Substitutions in a minibinder against a COQ10 START domain protein

The target is the coenzyme Q-binding protein COQ10 START domain-containing protein from Galbibacter orientalis.

Target sequence: MSIKITSHSGIYQLRVSQEVNASIKDVWEFFINPQNLNSLTPKDLDFKITSPKSNQTYKGQIITYSIKVLPLYRTNWVTEITQFENQSLFVDEQRLGPYKMLHHEHHFKKIDANKTLVEDIVTYKLPFGLLGRFIGGKIIRKRFVEIFTFRKEVIFNFF

Starting binder sequence: GEEEEEEEAVDFMKAVMKALEDMPDMDLEEAARVFRRLERRAPNSRLPELLFEMLKVYVQILFIGSPGGSRGAWRRRRRR

Folding the sequences together gives this model.
Amino acid sequence: MSIKITSHSGIYQLRVSQEVNASIKDVWEFFINPQNLNSLTPKDLDFKITSPKSNQTYKGQIITYSIKVLPLYRTNWVTEITQFENQSLFVDEQRLGPYKMLHHEHHFKKIDANKTLVEDIVTYKLPFGLLGRFIGGKIIRKRFVEIFTFRKEVIFNFF
Amino acid sequence: GEEEEEEEAVDFMKAVMKALEDMPDMDLEEAARVFRRLERRAPNSRLPELLFEMLKVYVQILFIGSPGGSRGAWRRRRRR
């Protein structure tokens, strides 16, 4: 697995690649299943998908979430699936949420019958101007490395 | 002015974010206690709503990251 974070003009880009020992069909089905989102958040945030349950993921789909941020405070995230190419790519973008901009590309490439390359490209801009840039260079970069390192372990153990 | 207020907000949020780094699991009651403790040490009440909004925003970023990319990351660290 490789993890790289770059920045330019207050825009950050995280790139993570990982080889997974499973077919592209199986890997794809894991990643397009929204049920797997809840397993990655702390229980205290009570992260819930609130949009209607769908058997399909498709371009233009709106997914909404409710999150308990602090005691007595709940907030909403809204994402849109802006690109969807079966067994190859899906992109989600924040429409409402904590980032000034969040764009997340999920790339899948078949290496062979039982091995798939998974690459995440996350492009984001933090809110609050100077404060966002000051904090985002160290603290948030460290946290994203921790998040995606642990995600690698979950994926590896699932397959 | 504006520069002084920006610097004060950065210093406060830096302290809050550093305190939150030592919480590998998100405990909302503990996060609220940390915020209240840090707020008392910075008695300038002119910014409480802004700082609270910043806390609400950055808790989400630090512990969720991206909804599409999050998969069980926080819970596994407790079992050590």

All structures and binding effects described here are computed estimates, and only experiments could confirm them.

Step 1 introduces F35V in the binder's second helix and W74R in its C-terminal loop. The starting design has no reliable placement on the target, so neither old residue has a known partner. For binding to the target, the pair is predicted to be beneficial, and it is kept. V35 rests against target L70, while R74 grazes target P42 and R143. Removing two bulky aromatic groups may help the binder settle, although their effects cannot be separated.

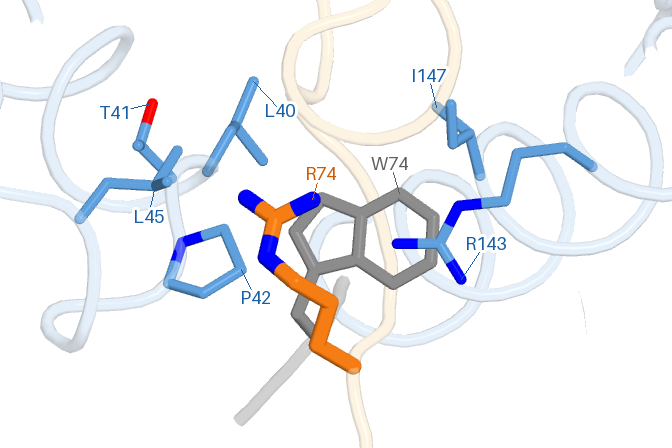
W74R near target P42, L45 and R143, with the old side chain in gray, the new one in orange and target residues in blue. These views use one predicted model apiece and draw its polar contacts as dashes; the text counts only contacts that most of the models share.

Step 2 makes L28P in the second helix, where the leucine touches target D44, L45 and V69. The mutant shows enhanced predicted binding and becomes the best design so far. P28 keeps the contact with D44 and meets target P71. Elsewhere, binder M13 gains target F134 and I135, while binder M17 loses L131 and F134. Proline restricts the backbone and is often tolerated near the start of a helix, so it may help by adjusting how the helices sit.

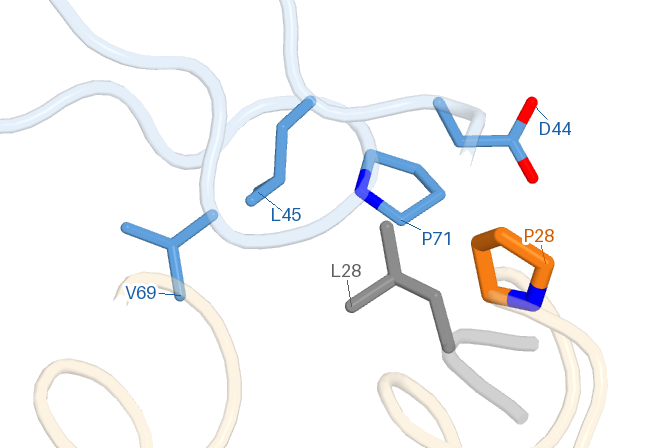
L28P beside target D44, L45, V69 and P71.

Step 3 combines E21A and R71Y. Binder E21, in the first helix, grazes target I139, and loop residue R71 grazes target L40 and Y65. Edited this way, the binder is expected to bind less strongly, and both are dropped. A21 sits more firmly against I139, but Y71 only skims target P42, I147 and F150. Binder M13 also loses target F134 and I135, which may outweigh the gains.

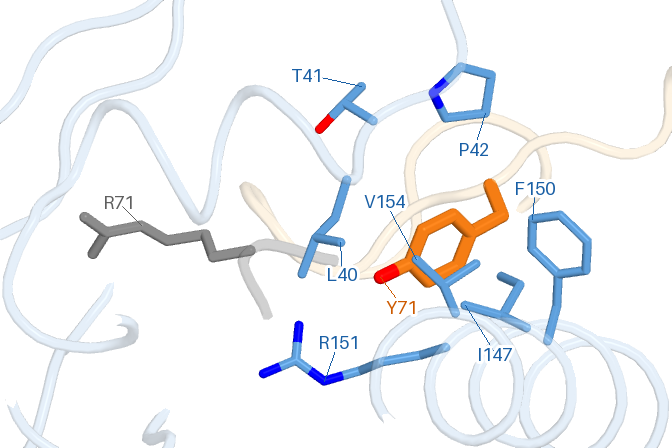
R71Y near target P42, I147 and F150, with the old binder laid onto the new pose.

Step 4 tries M54K, L62A and R71H. In the third helix, M54 lies against target F128 and I135, while L62 touches target I140 and R143 and forms a backbone hydrogen bond to R143. Binder R71 has only its light contacts. These substitutions are expected to weaken the complex greatly and are discarded. The variant has no dependable binding geometry. Placing a charge against nonpolar residues and shortening an interface leucine are both plausible causes.

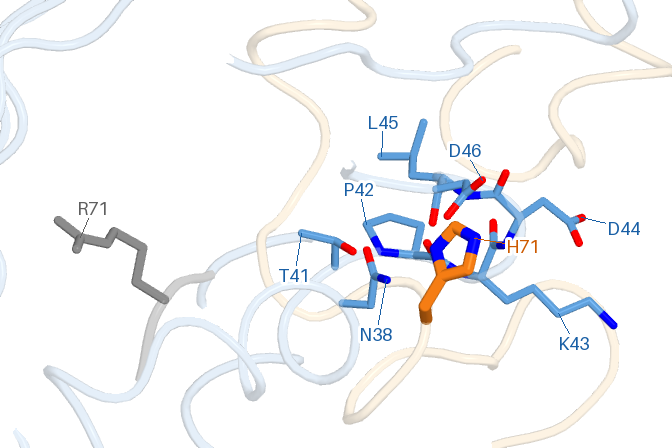
R71H near target T41, P42 and D44, with the variant laid onto the earlier design's pose.

Step 5 makes L20W, M54Y and F63V. Binder L20 touches target I139, M54 covers target F128 and I135, and F63 brushes target L45, V69 and L70. With these changes, the best design so far is predicted to remain much the better binder. The variant cannot be placed reliably. Large, rigid rings at positions 20 and 54 may not fit where aliphatic side chains do.

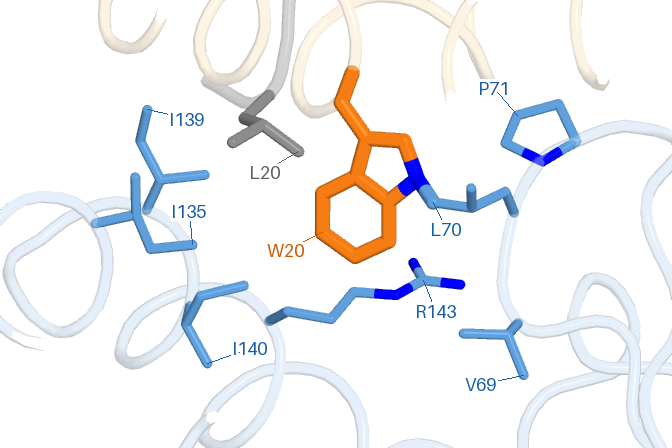
L20W near target I135, I139, I140 and R143.

Step 6 brings in I64W, G68H and R74Y. I64, at the end of the third helix, touches target I67 and W77; in the loop, G68 grazes target R151 and R74 grazes target S39. Following these substitutions, the target is predicted to be bound worse than by the best design so far, so none is kept. Yet W64 adds target L45, D46, F47 and V69, H68 reaches target L37 and D92, and Y74 meets target R143. Binder I61 loses target P127, and binder Q60 trades a hydrogen bond with target T75 for one with W77. The contacts give no clear explanation, but they show that touching more residues need not help.

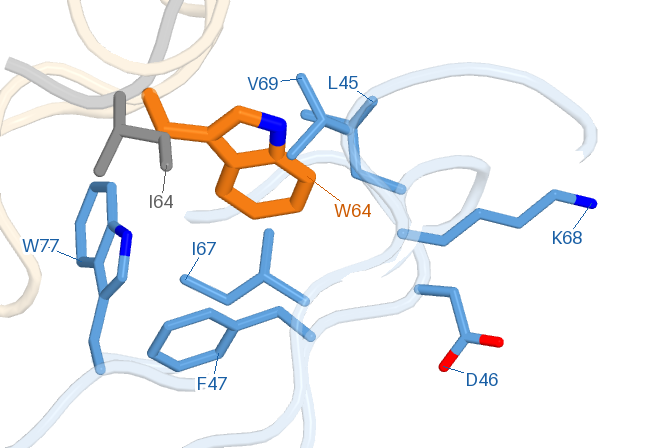
I64W among target L45, F47, I67, V69 and W77.

Step 7 combines V10K, G68Y and R71L. V10, in the first helix, has no lasting target contact, while G68 lightly touches target R151 and R71 target L40 and Y65. For binding to the target, the combination is computed to be beneficial, and all three are carried forward. Y68 nestles among target L37, I63, T79, I81, F90, D92 and H106 and makes a backbone hydrogen bond to R151. L71 lies against target L37, R151 and I155, and K10 stays off the interface. The likeliest reading is that the tyrosine fills a largely nonpolar pocket that glycine leaves empty, with the leucine alongside, though neither is tested alone.

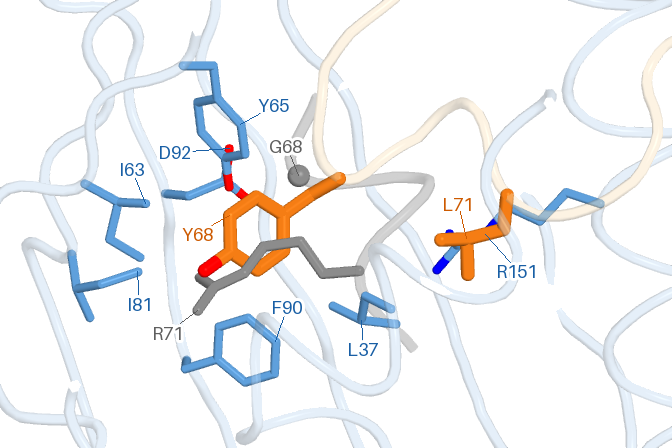
G68Y and R71L among target L37, I63, I81, F90, D92 and R151.

Step 8 pairs K56M with S70A. K56, in the third helix, has no persistent target partner, and loop residue S70 skims target T41, P42 and I147. Predicted binding of the mutant is sharply diminished, and the pair is set aside. No reliable complex emerges, and such sparse original contacts do not explain why.

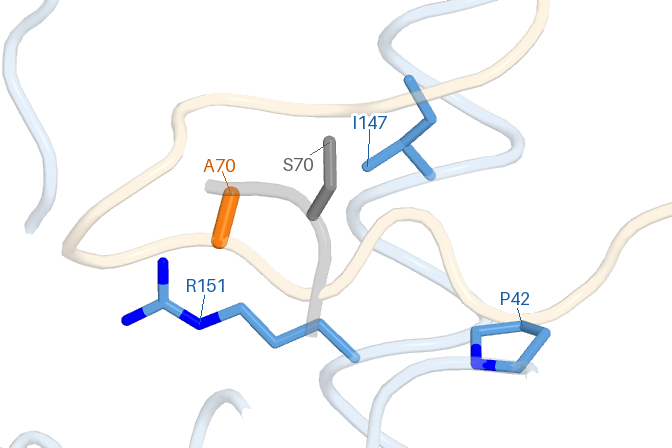
S70A near target P42, I147 and R151.

Step 9 makes A31L and L71D. A31, in the second helix, grazes target L70, and binder L71 touches target L37, R151 and I155. So edited, the binder is expected to bind far less strongly, and neither is retained. Its position on the target becomes uncertain. Aspartate could in principle pair with R151, but shedding water beside L37 and I155 would be costly. The larger side chain at position 31 may also crowd its surroundings.

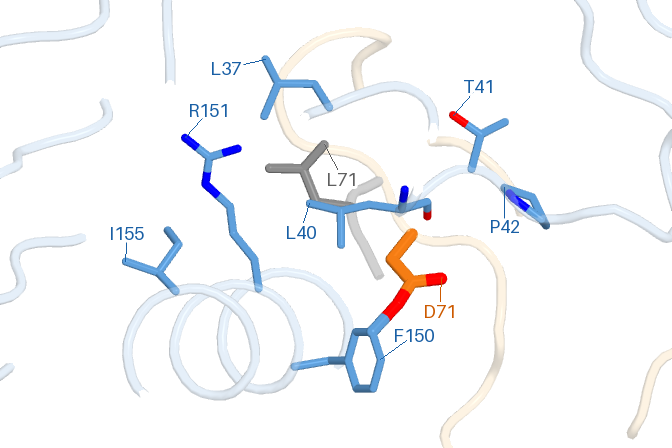
L71D near target L37, R151 and I155.

Step 10 tries V59Q and S70E. V59, in the third helix, rests on target L70, and binder S70 lies loosely by target T41, P42 and I147. The pair is expected to weaken the complex severely and is dropped. Again there is no trustworthy placement. Both substitutions put longer polar side chains beside mostly nonpolar surface, a plausible mismatch.

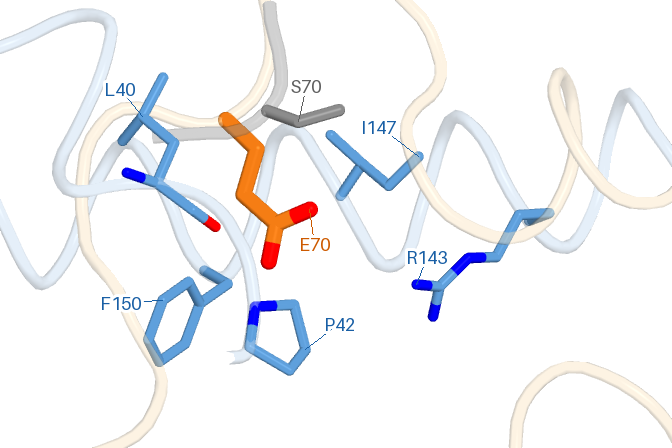
S70E near target P42, R143, I147 and F150.

Step 11 introduces Y58W, S66D and G72K. Y58, in the third helix, touches target L126, P127, G132, G136 and I140 and hydrogen bonds to the backbone of P127 and G132. In the loop, S66 brushes target W77, L102 and H104, and G72 shares a backbone hydrogen bond with target L40. If these go ahead, the best design so far is predicted to be the better binder by a wide margin, so it stands. W58 keeps much of the packing but loses the hydrogen bonds, as does K72 its bond to L40. D66 gains a hydrogen bond to H104 but approaches the like charge of target D92. Lost hydrogen bonds and repulsion probably combine.

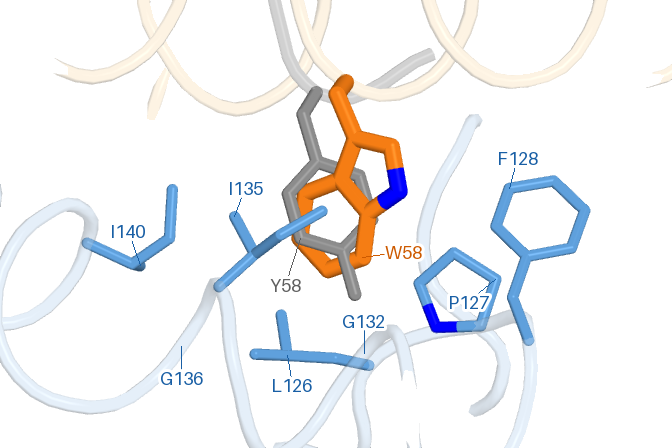
Y58W among target L126, P127, F128, G132 and I140.

Step 12 makes I64F and R75I. Binder I64 now touches target F47, I67 and W77, while loop residue R75 has no regular partner. Following this pair, the target is expected to be bound worse, and both are left behind. F64 adds target L45 and I75 grazes target R143, but binder Q60, P67 and Y68 lose target V69, F47 and I63, respectively. As in step 6, an aromatic ring at position 64 may displace its neighbors.

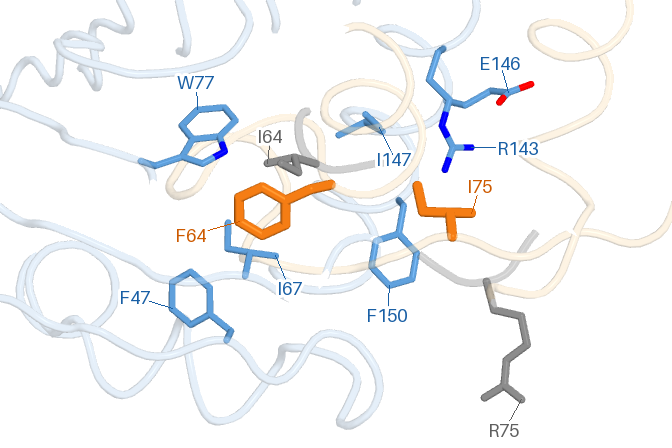
I64F and R75I with target F47, I67, W77 and R143.

Step 13 combines E53Q, F63L and S70A. In the third helix, E53 touches target F128 and F63 touches target V69 and L70; S70 still skims target T41, P42 and I147. The set is predicted to be beneficial for binding and gives a new best design so far. Q53 loosens its contact with F128, L63 keeps L70, and A70 meets target F47. Binder K56 now lies against target Y73 and forms a backbone hydrogen bond to it, and binder Y58 gains F128. Slightly smaller side chains may let the helix and loop seat better, but no single substitution can take the credit.

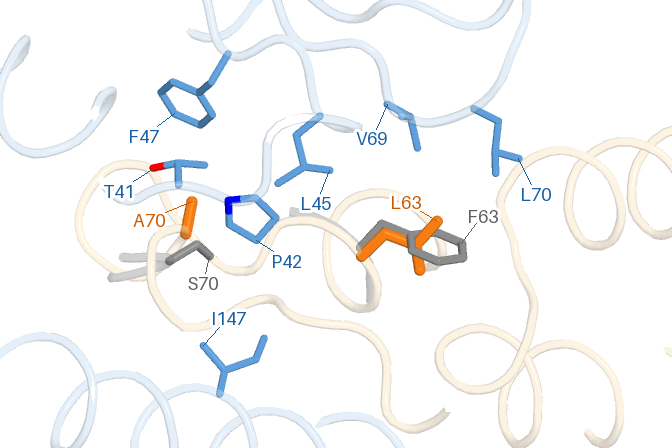
F63L and S70A near target P42, F47, V69 and L70.

Step 14 tests K56M alone, replacing the lysine that lies against and hydrogen bonds to target Y73. Predicted binding of the mutant is greatly diminished, so lysine stays. The variant has no reliable placement, which suggests that K56M also accounts for step 8. Methionine could make the same backbone hydrogen bond, so the contacts do not explain the loss. Lysine's charge may help keep the helix properly oriented.

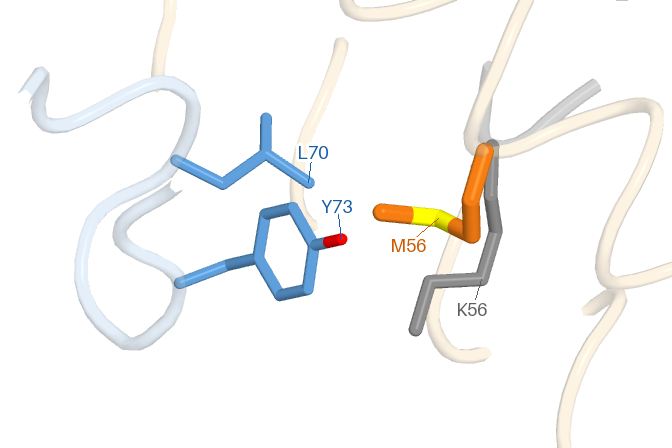
K56M beside target L70 and Y73.

Step 15 makes R36E, K56M and V57T. R36, in the second helix, has no stable target contact, K56 meets target Y73, and V57 touches target P98 and F128. With these substitutions the binder is expected to bind much less strongly, and they are discarded. No dependable complex forms in the prediction. K56M is enough to cause that, so little is learned about the other two.

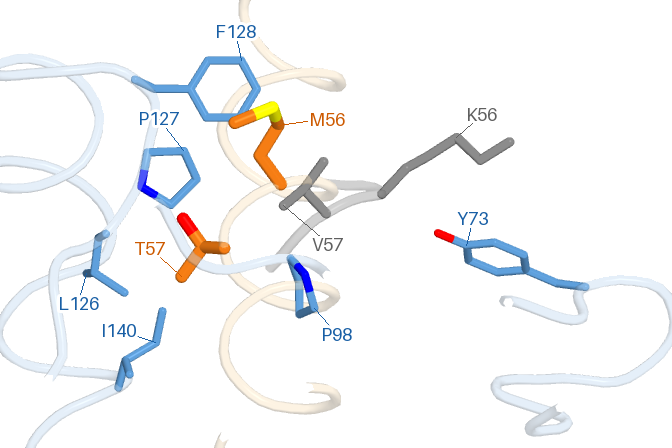
V57T and K56M near target Y73, P98 and F128, with the variant laid onto the earlier design's pose.

Step 16 pairs P24L with K56M. P24, in the first helix, touches target R143, and K56 adjoins target Y73. The pair is expected to weaken the complex greatly and is not kept. The binder's placement is again uncertain, so P24L evidently does not compensate for losing the lysine.

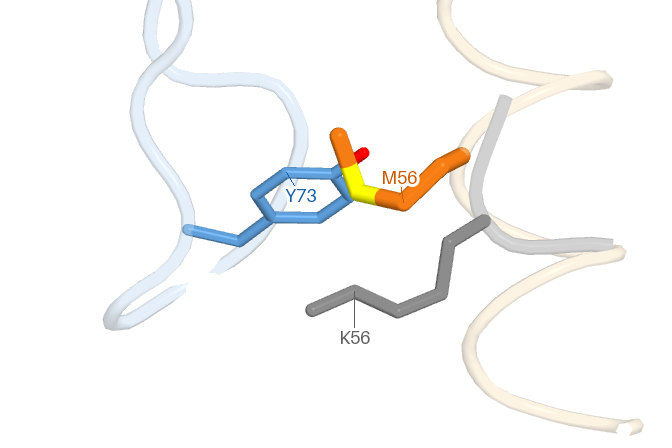
K56M beside target Y73, with the variant laid onto the earlier design's pose.

Step 17 introduces E29R, V57K and A73L. E29, in the second helix, touches target P71, V57 touches target P98 and F128, and loop residue A73 brushes target P42, L45, R143 and I147. The best design so far is predicted to remain by far the better binder. R29 only grazes P71, L73 settles against P42 and I147, and K57 lies among target P98, P127 and F128, while binder Y58 loses F128. A charge in that nonpolar patch is a likely cost, though it is not isolated.

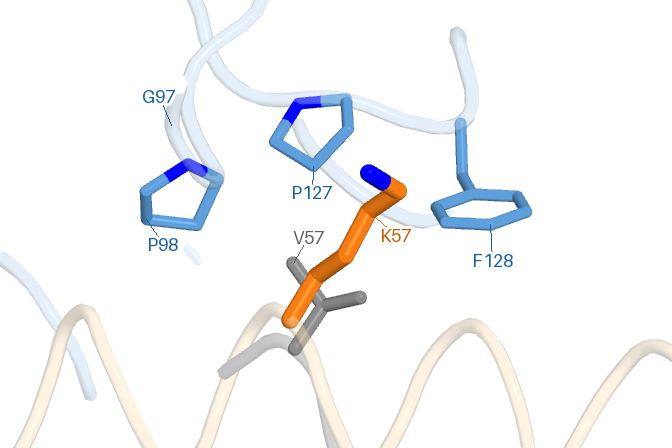
V57K among target G97, P98, P127 and F128.

The best design overall comes from step 13 and carries V10K, L28P, F35V, E53Q, F63L, G68Y, S70A, R71L and W74R. It has a confidently modelled interface and is predicted to bind far better than the start.

Final binder sequence: GEEEEEEEAKDFMKAVMKALEDMPDMDPEEAARVVRRLERRAPNSRLPELLFQMLKVYVQILLIGSPYGALGARRRRRRR

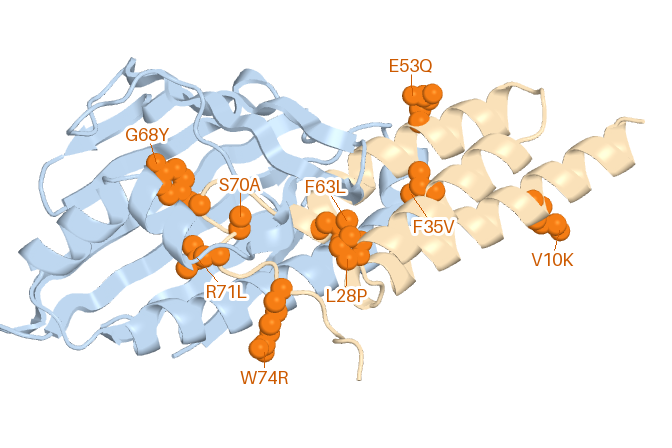
The whole final complex, with the target in pale blue, the binder in pale orange and side chains that differ from the start as orange spheres.

The predictions favor a mostly nonpolar interface centered on the binder's third helix and the loop after it. Binder M54, V57, I61 and L62 supply aliphatic side chains for target P98, F128, I135 and I140, and I64 does so for target I67 and W77. Specific hydrogen bonds come from Y58, to the backbone of target P127 and G132, and from Q60, to target Y73, T75 and W77. Position 56 favors lysine over methionine. In the loop, the preferred set is tyrosine at 68 against target F90, D92 and H106, alanine at 70 against F47, and leucine at 71 against L40, R151 and V154. At the edges, binder M13, M17 and L20 cover target I135 and I139, P28 and V35 meet target P71 and L70, and R75 and R76 form salt bridges with target D44 and E146.

The clearest substitution to avoid is K56M. On the weaker evidence of combined substitutions, the predictions also disfavor charges at binder positions 54, 57, 70 and 71, an acidic residue at 66 near target D92, larger rings at 20, 54, 58 and 64, and replacement of G72.